Q: The target is 2-amino-4-hydroxy-6-hydroxymethyldihydropteridine pyrophosphokinase from Marivivens: MFGCLSQVRIRSLMRRNVLIALGSNVTSLSSSPEQLLSESMDEISKSVGKIYFRSKNYRTPCFPAGAGPDFANAVIRVETELDIPGILEALHRIEADFGRVRTVRWGQRTLDLDLLAADDVVCPDEATLNQWINLSLDRQMAETPDQLLLPHPRLQDRAFVLVPMADVAPDWKHPILAKTVLEMLEQLPRDEIDQVVPIS

The starting design is an 80-residue minibinder: MSFRWLIFAEKAVATMKKIYIAHGKKVTPELERELFKEYKPLYKEYLKSKGFNPDDFTDESIKAEFLIYFKNFLNKMKSQ

Predicted structure:
């Protein structure tokens, strides 16, 4: 008896809002990075859950300048009944599907889907996540986490994430840093923010 | 931009800057060879992070990407 009602409530309580960053740089004659973002959002809506808000698309320069084509960047807010492993599996499958198209020249077919946050969930724990957030850039680049980190440990450092994130969740508060998206964005260098240009 | 690209690119720039300074800021064939030697494994890590098999990429294709990167790196270093 209680098991049946508990199962219904448990499935209902598994609903969560997640923030997903999308990025693409494509030079194909037949598609644009903006089109790939739109197509990947369609796949996310089928596989992950309902998209409640979509940011504008933004154009950002590849780093360093001239090393590659400009990126299109966006952030979406999605309500999902998937658990976090299920979300990640769906995102990785979508990335892999888009990446299977090969060109005569390898490497310029990118779609990056990154889970930024799931409500105020902290994974694996506050101390571990805080350690990763505070790592120097060199250490972060030399070390690959062997487990999921949520919120994404670098989202607070990047305008190409925070600018579109502000379109869809300006008041989302980082559970470790205790800052809103807008507050984190304000702390970034102005020239970095200015490089994130709306496409429309 | 992309988190996975930035991990590669920032590490590559930092490494190449150290080597460029160690060579007295002089552009020579030896500098280019040493820079590519360090660039290649970093780029292969990037390819793996994207779900590609790095062994599917020839040294020629990786070198072509490197030469674009090296040219832009040198232009930035000259402006300093």
């Amino acid at each position: 008896m209680f098991g049946c009602l508990s199962q219904v409530r448990i499935r209902s309580l598994m609903r969560r809002n997640v923030l997903i960053a999308l990025g693409s740089n494509v030079t194909s004659l037949s598609s644009s990075p903006e089109q790939l973002l739109s197509e990947s959002m369609d796949e996310i809506s089928k596989s992950v859950g309902k998209i409640y808000f979509r940011s504008k698309n933004y154009r950002t320069p590849c780093f360093p300048a001239g090393a590659g084509p400009d990126f299109a960047n966006a952030v979406i807010r999605v309500e999902t009944e998937l658990d976090i492993p299920g979300i990640l599996e769906a995102l990785h499958r979508i990335e892999a599907d888009f990446g299977r198209v090969r060109t005569v020249r390898w490497g310029q077919r990118t779609l990056d889907l990154d889970l930024l946050a799931a409500d105020d969930v902290v994974c694996p724990d506050e101390a571990t996540l805080n350690q990763w957030i505070n790592l120097s850039l060199d250490r972060q680049m030399a070390e690959t986490p062997d487990q999921l980190l949520l919120p994404h440990p670098r989202l607070q450092d990047r305008a190409f994430v925070l600018v579109p994130m502000a379109d869809v969740a300006p008041d989302w508060k980082h559970p470790i840093l205790a800052k809103t998206v807008l507050e984190m964005l304000e702390q970034l260098p102005r020239d970095e923010i200015d490089q994130v240009v709306p496409i429309s | 931009m992309s988190f996975r690209w930035l991990i590669f690119a920032e590490k590559a720039v930092a490494t190449m800057k150290k080597i460029y300074i160690a060579h007295g800021k002089k552009v020579t064939p030896e500098l280019e060879r040493e820079l590519f030697k360090e660039y290649k494994p970093l780029y292969k890590e990037y390819l793996k992070s994207k779900g590609f098999n790095p062994d599917d990429f020839t040294d020629e294709s990786i070198k072509a990407e490197f030469l674009i990167y090296f040219k832009n790196f040198l232009n930035k270093m000259k402006s300093q």

Where does it sit?

A: The binder's opening loop and first helix lie along a site that includes the target's Phe63, Phe71, Met141 and Phe160, and its acidic Glu95, Asp112 and Asp114. The third helix meets the target loop from Pro64 to Ala67. Every structure and binding effect here comes from computation rather than experiment. Each design is compared with the baseline, the best one so far.

Q: Binder Ser2 touches target Phe71 and hydrogen-bonds to Asp112, while binder Phe52 grazes target Gly99. How do you rate S2Y with F52L?

A: Very harmful to binding, most likely. No reliable pose emerges. Tyrosine may be too bulky for serine's place, but either loop swap could be responsible.

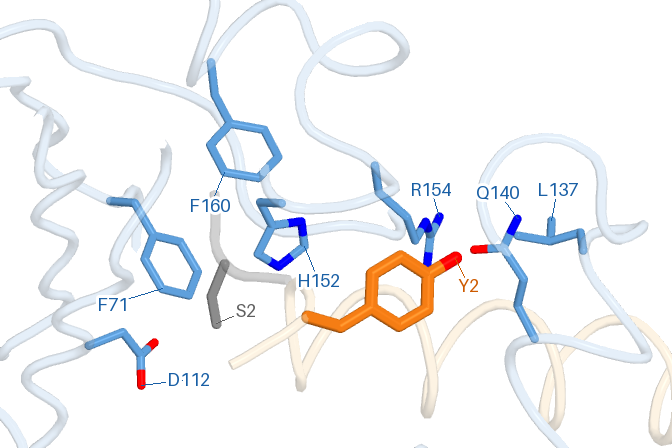
S2Y is overlaid on the baseline pose near target Phe71 and Asp112, with the old side chain gray, the new one orange and target residues blue. These views use one predicted model apiece and draw its polar contacts as dashes; the text counts only contacts that most of the models share.

Q: In the first helix, Arg4 forms salt bridges with target Glu95, Asp112 and Asp114. Binder Glu10 pairs with target Arg158 and touches Phe63 and Met141. Should R4P with E10M enhance or reduce affinity?

A: It is expected to reduce it sharply. The binder cannot be placed with confidence. Proline removes a positive charge and may distort the helix, though its effect isn't separated from methionine's.

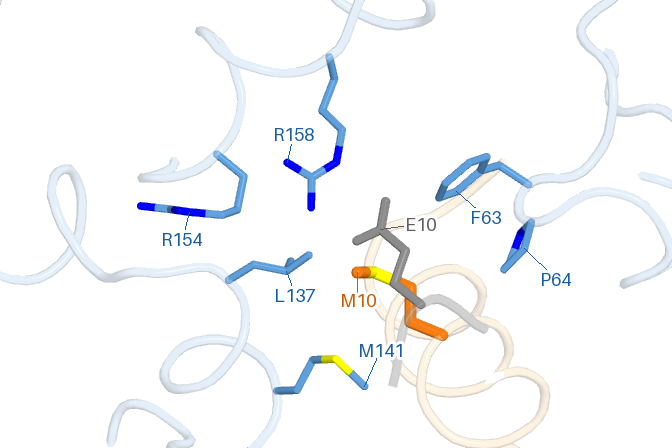
E10M is shown with target Phe63, Met141 and Arg158.

Q: Binder Leu6 rests against target Phe63, Arg158 and Phe160. Is L6P, together with E10D, likely to harm binding?

A: Yes, likely severely. Again the pose is uncertain. Proline and aspartate both suit helices poorly, so either could unsettle this one.

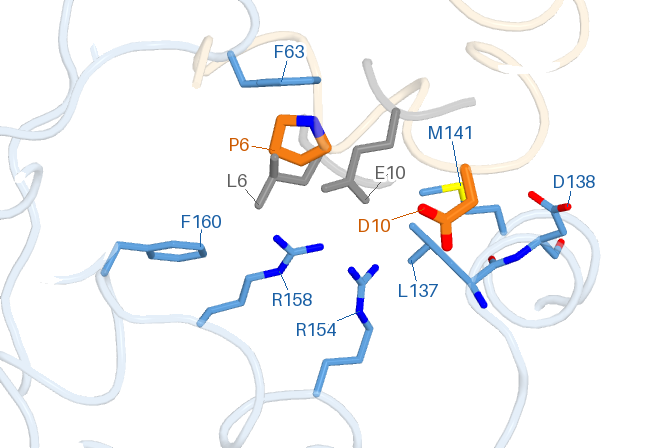
L6P and E10D are overlaid on the baseline pose near target Phe63, Arg158 and Phe160.

Q: Binder Ala9 sits against target Phe63, which Lys76 in the binder's third helix just brushes. If I order A9E with K76A, should it bind better or worse?

A: Far worse, by prediction, with no dependable pose. A charge pressed against an aromatic ring is a plausible cause, but K76A may contribute.

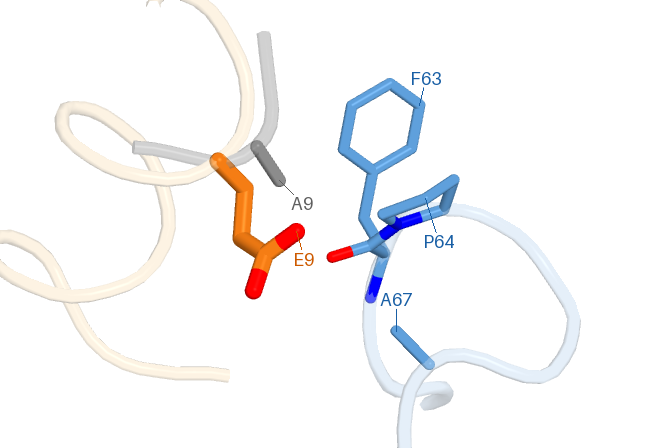
A9E is shown with target Phe63, Pro64 and Ala67.

Q: E10L replaces the glutamate paired with target Arg158, and S61D changes a third-helix serine with no lasting target contact. Is the pair an improvement?

A: Yes, a predicted improvement, and it becomes the baseline. Leu10 gives up the salt bridge but still touches target Phe63 and Met141, while binder Phe3 loses target Arg158 and binder Leu6 loses target Phe160. Leucine may suit its nonpolar neighbors better, although S61D could share the credit.

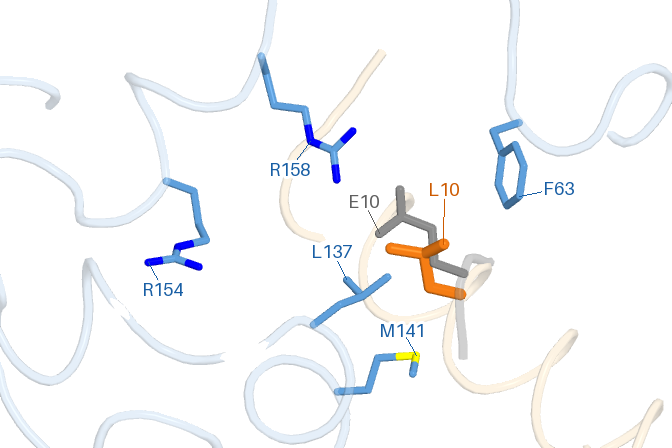
E10L is shown with target Phe63, Met141 and Arg158.

Q: S2K replaces the serine bonded to target Asp112, and F57Q changes a loop residue with no regular target contact. How do they affect the favorability of binding?

A: It drops steeply in the model, and no trustworthy pose remains. Lysine might seem to complement aspartate, but it may be too long here. Losing Phe57 could also disturb the binder's fold.

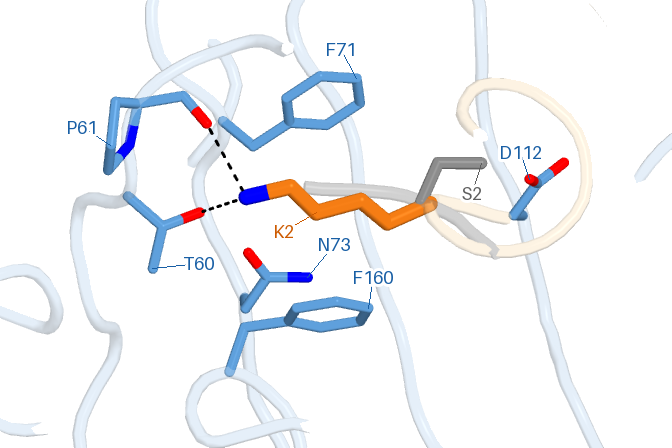
S2K is shown with target Phe71, Asn73 and Asp112.

Q: How do you rate S2H alone, at that same spot beside target Phe71 and Asp112?

A: Very harmful, most likely. Yet His2 keeps both partners, touches target Thr110 and hydrogen-bonds to the target backbone at Gly23 and Ser24. The contacts don't explain the loss, though all the larger replacements tried fit a preference for something small.

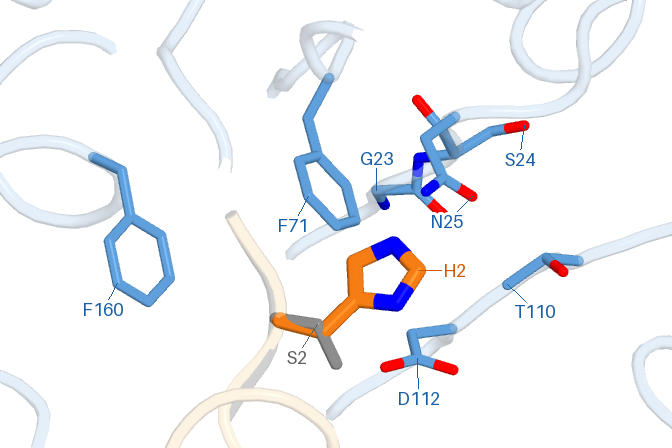
S2H is shown with target Gly23, Ser24, Phe71 and Asp112.

Q: Binder Met1 nestles against target Cys62, Phe63, Phe71 and Phe160, with backbone hydrogen bonds to Thr60 and Asn73. Is M1I expected to enhance or reduce affinity?

A: It is expected to reduce it. Ile1 keeps the same partners, while binder Ser2 shifts its packing from target Phe71 to Asp112. Flexible methionine perhaps fits this aromatic pocket better than branched isoleucine.

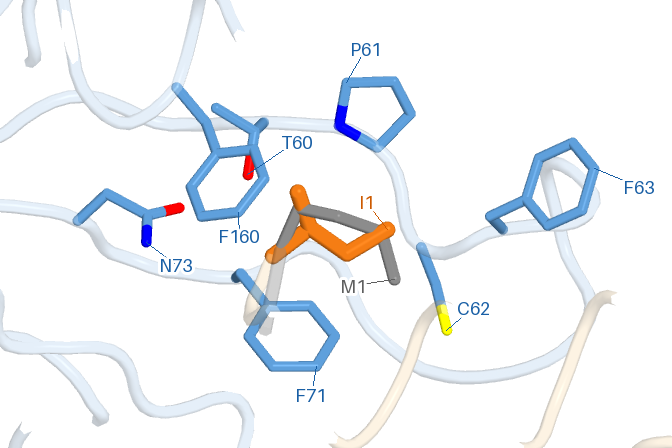
M1I is shown with target Cys62, Phe63, Phe71 and Phe160.

Q: Asn72, in the binder's third helix, touches target Gly66 and hydrogen-bonds to its backbone. Is N72A likely to be harmful?

A: No, likely beneficial, and it joins the baseline. Ala72 loses the hydrogen bond but lies against target Gly66 and Ala67, and binder Lys76 now settles against target Phe63. A smaller side chain probably lets the helix fit more snugly against this loop.

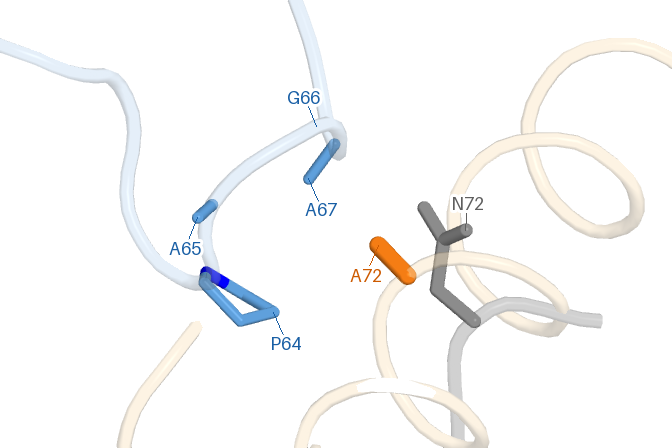
N72A is shown with target Gly66 and Ala67.

Q: Binder Phe3 sits among target Asp114, Leu116, His152, Arg154, Arg158, Phe160 and Val161. I'm considering ordering F3S. Would it bind better or worse?

A: Much worse, according to the prediction. Ser3 only skims target Asp114, His152 and Arg158, and binder Arg4 loses its salt bridge to target Asp114. Removing the ring probably leaves a cavity and loosens neighboring contacts.

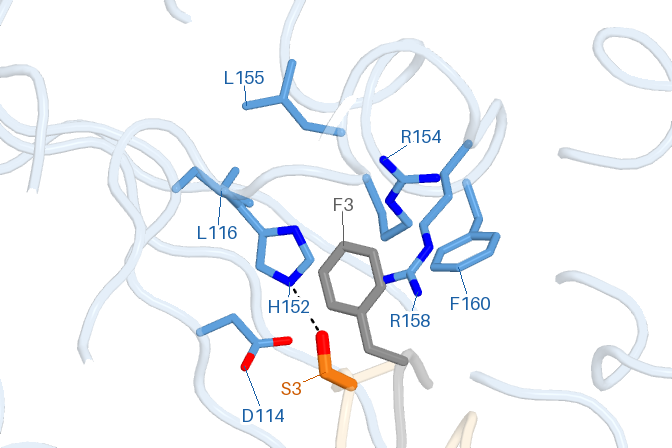
F3S is shown with target Asp114, His152, Arg158 and Phe160.

Q: Binder Ala72 lies against target Gly66 and Ala67. Does A72R improve binding?

A: No, it is a large predicted regression. Arg72 restores the hydrogen bond to Gly66, but binder Val13 and Lys76 lose target Phe63. New contacts elsewhere with target Trp106 don't compensate. The long side chain may push the binder off the loop.

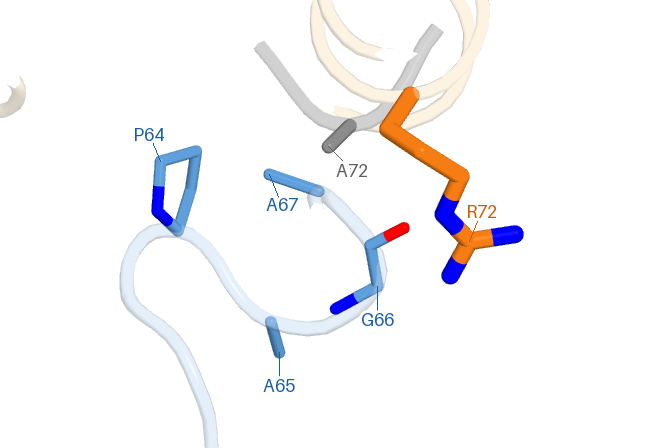
A72R is shown with target Pro64, Gly66 and Ala67.

Q: In the same helix, Tyr69 touches target Pro64 and Ala67, and binder Lys76 touches target Phe63. What do Y69F and K76Y together do to the favorability of binding?

A: It is computed to rise, and both swaps enter the baseline. Phe69 keeps its partners, Tyr76 covers target Phe63 and Pro64, and binder Ala72 also reaches Pro64. Broader nonpolar cover of the loop may explain the gain, but neither swap is tested alone.

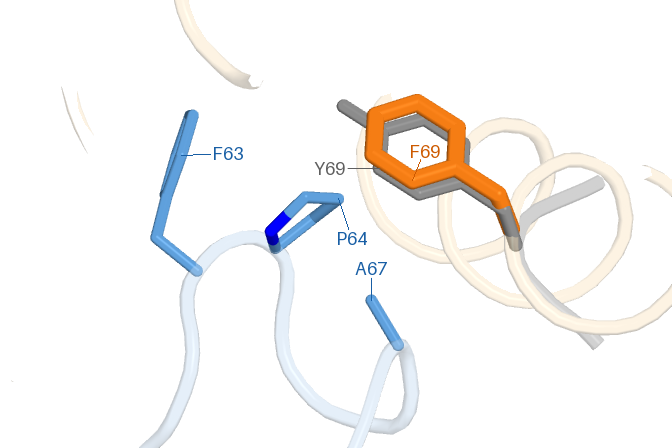
Y69F is shown with target Phe63, Pro64 and Ala67.

Q: Binder Phe52 grazes target Gly99, and binder Ala72 now meets target Pro64, Gly66 and Ala67. How do you rate F52E with A72L?

A: Very harmful, most likely. Glu52 makes no stable target contact, binder Leu72 and Val13 both miss target Pro64, and binder Ile7 loses target Met141. This fits limited room at position 72, though the new charge at 52 may matter too.

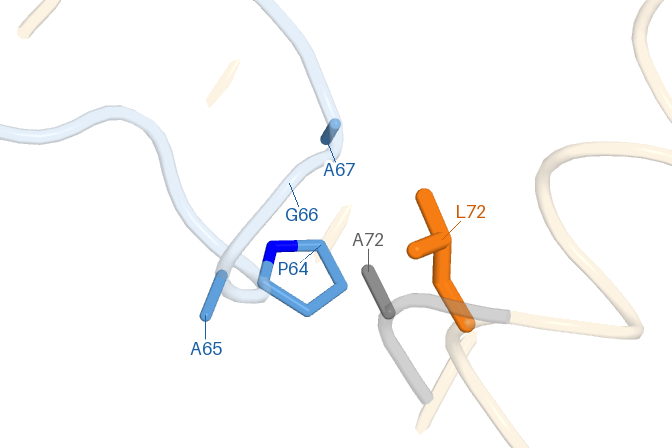
A72L is shown with target Pro64, Gly66 and Ala67.

Q: Binder Ala9 touches target Phe63, and Glu65 in the third helix leans on target Trp106. Should A9F with E65V enhance or reduce affinity?

A: A large reduction is expected. Phe9 reaches target Phe63 and Pro64, but Val65 scarcely meets Trp106, and binder Leu6 and Ile7 lose target Phe63 and Met141 respectively. The ring may wedge the first helix away, though the two effects can't be separated.

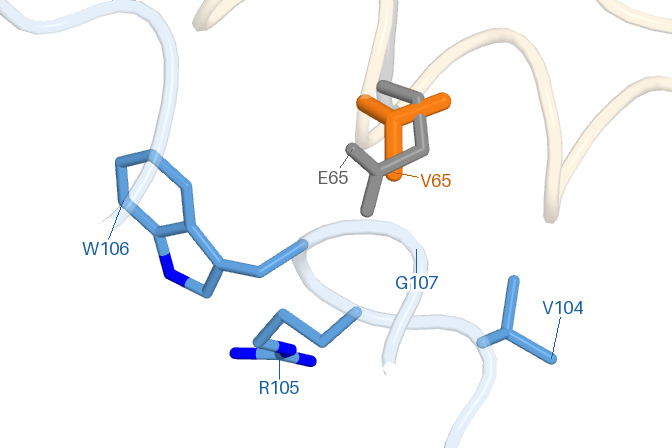
E65V is shown with target Arg105, Trp106 and Gly107.

Q: Lys11, in the binder's first helix, touches target Met141 and hydrogen-bonds to its backbone. Is K11A likely to harm binding?

A: No, likely neutral, so the baseline stays. Ala11 still touches Met141, which suggests that the hydrogen bond adds little.

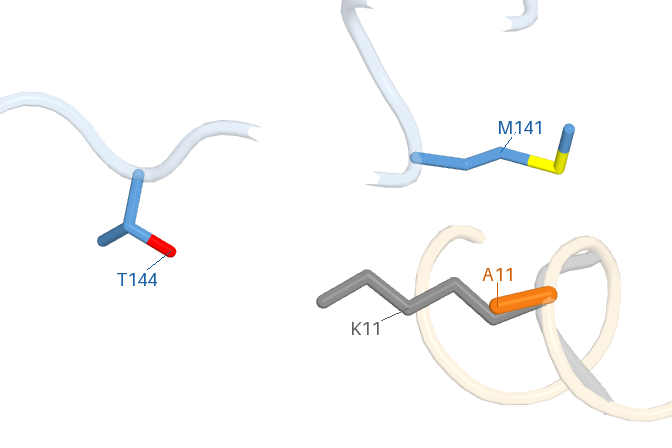
K11A is shown with target Met141 and Thr144.

Q: Binder Phe57 has no consistent target partner, while binder Phe69 touches target Pro64 and Ala67. If I order F57W with F69M, should I expect better or worse binding?

A: Neither: predicted binding is about the same, and the baseline holds. Trp57 reaches target Arg102 and Met69 keeps both partners, while binder Ala72 loses target Pro64. Small gains and losses may cancel.

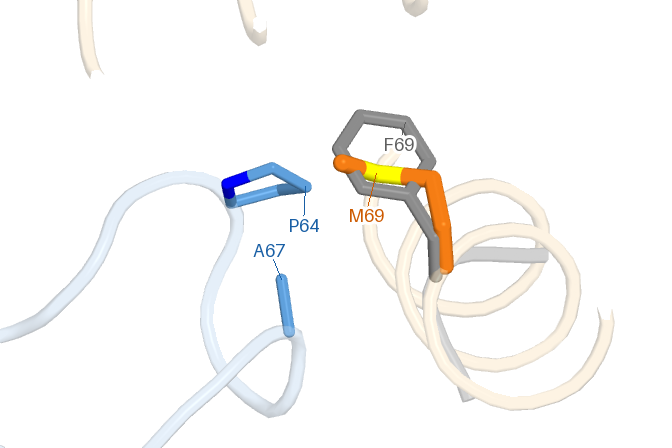
F69M is shown with target Pro64 and Ala67.

Q: Back at the lysine bonded to target Met141, does K11Y improve binding?

A: No, modelled binding is neither better nor worse, and the swap isn't kept. Tyr11 touches Met141, while binder Leu10 shifts from that residue to target Leu137. Position 11 appears tolerant of size and charge.

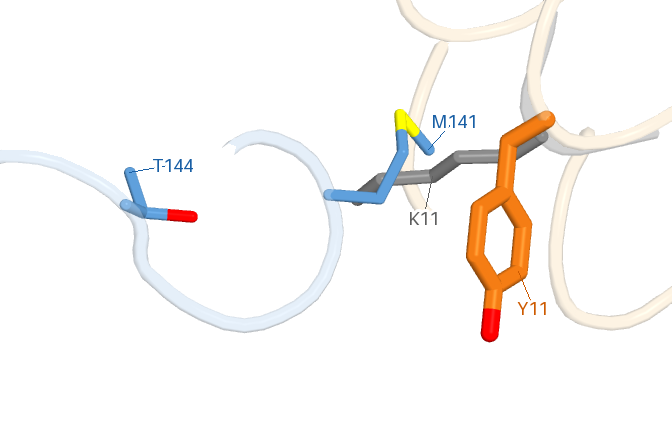
K11Y is shown with target Met141 and Thr144.

Q: Which design ranks best overall?

A: The one carrying E10L, S61D, Y69F, N72A and K76Y. Its predicted binding is far better than the start's, and its interface is modelled with confidence. Its sequence is: MSFRWLIFALKAVATMKKIYIAHGKKVTPELERELFKEYKPLYKEYLKSKGFNPDDFTDEDIKAEFLIFFKAFLNYMKSQ

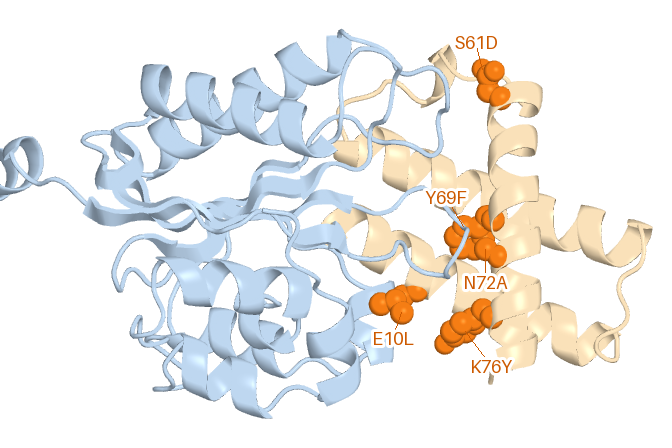
The whole final complex is shown with the target pale blue, the binder pale orange and side chains that differ from the start as orange spheres.

Q: What does this target want from a binder?

A: The predictions favor an anchor at the binder's N-terminus: flexible Met1 among the target's aromatic rings, small Ser2 bonded to target Asp112, and Phe3 filling the pocket by target His152 and Phe160. Binder Arg4 supplies positive charge to the acidic patch.

They also favor nonpolar cover for target Met141 and the loop from Phe63 to Ala67. That means a small alanine at binder position 72 and, judging from paired swaps, alanine at 9, leucine at 10, phenylalanine or methionine at 69, and tyrosine at 76. Position 11 is forgiving.

They disfavor enlarging 2 or 72 and shrinking 3 and, less certainly, charge or bulk at 9 and proline in the first helix. At positions 2 and 72, a close fit appears to matter more than extra hydrogen bonds.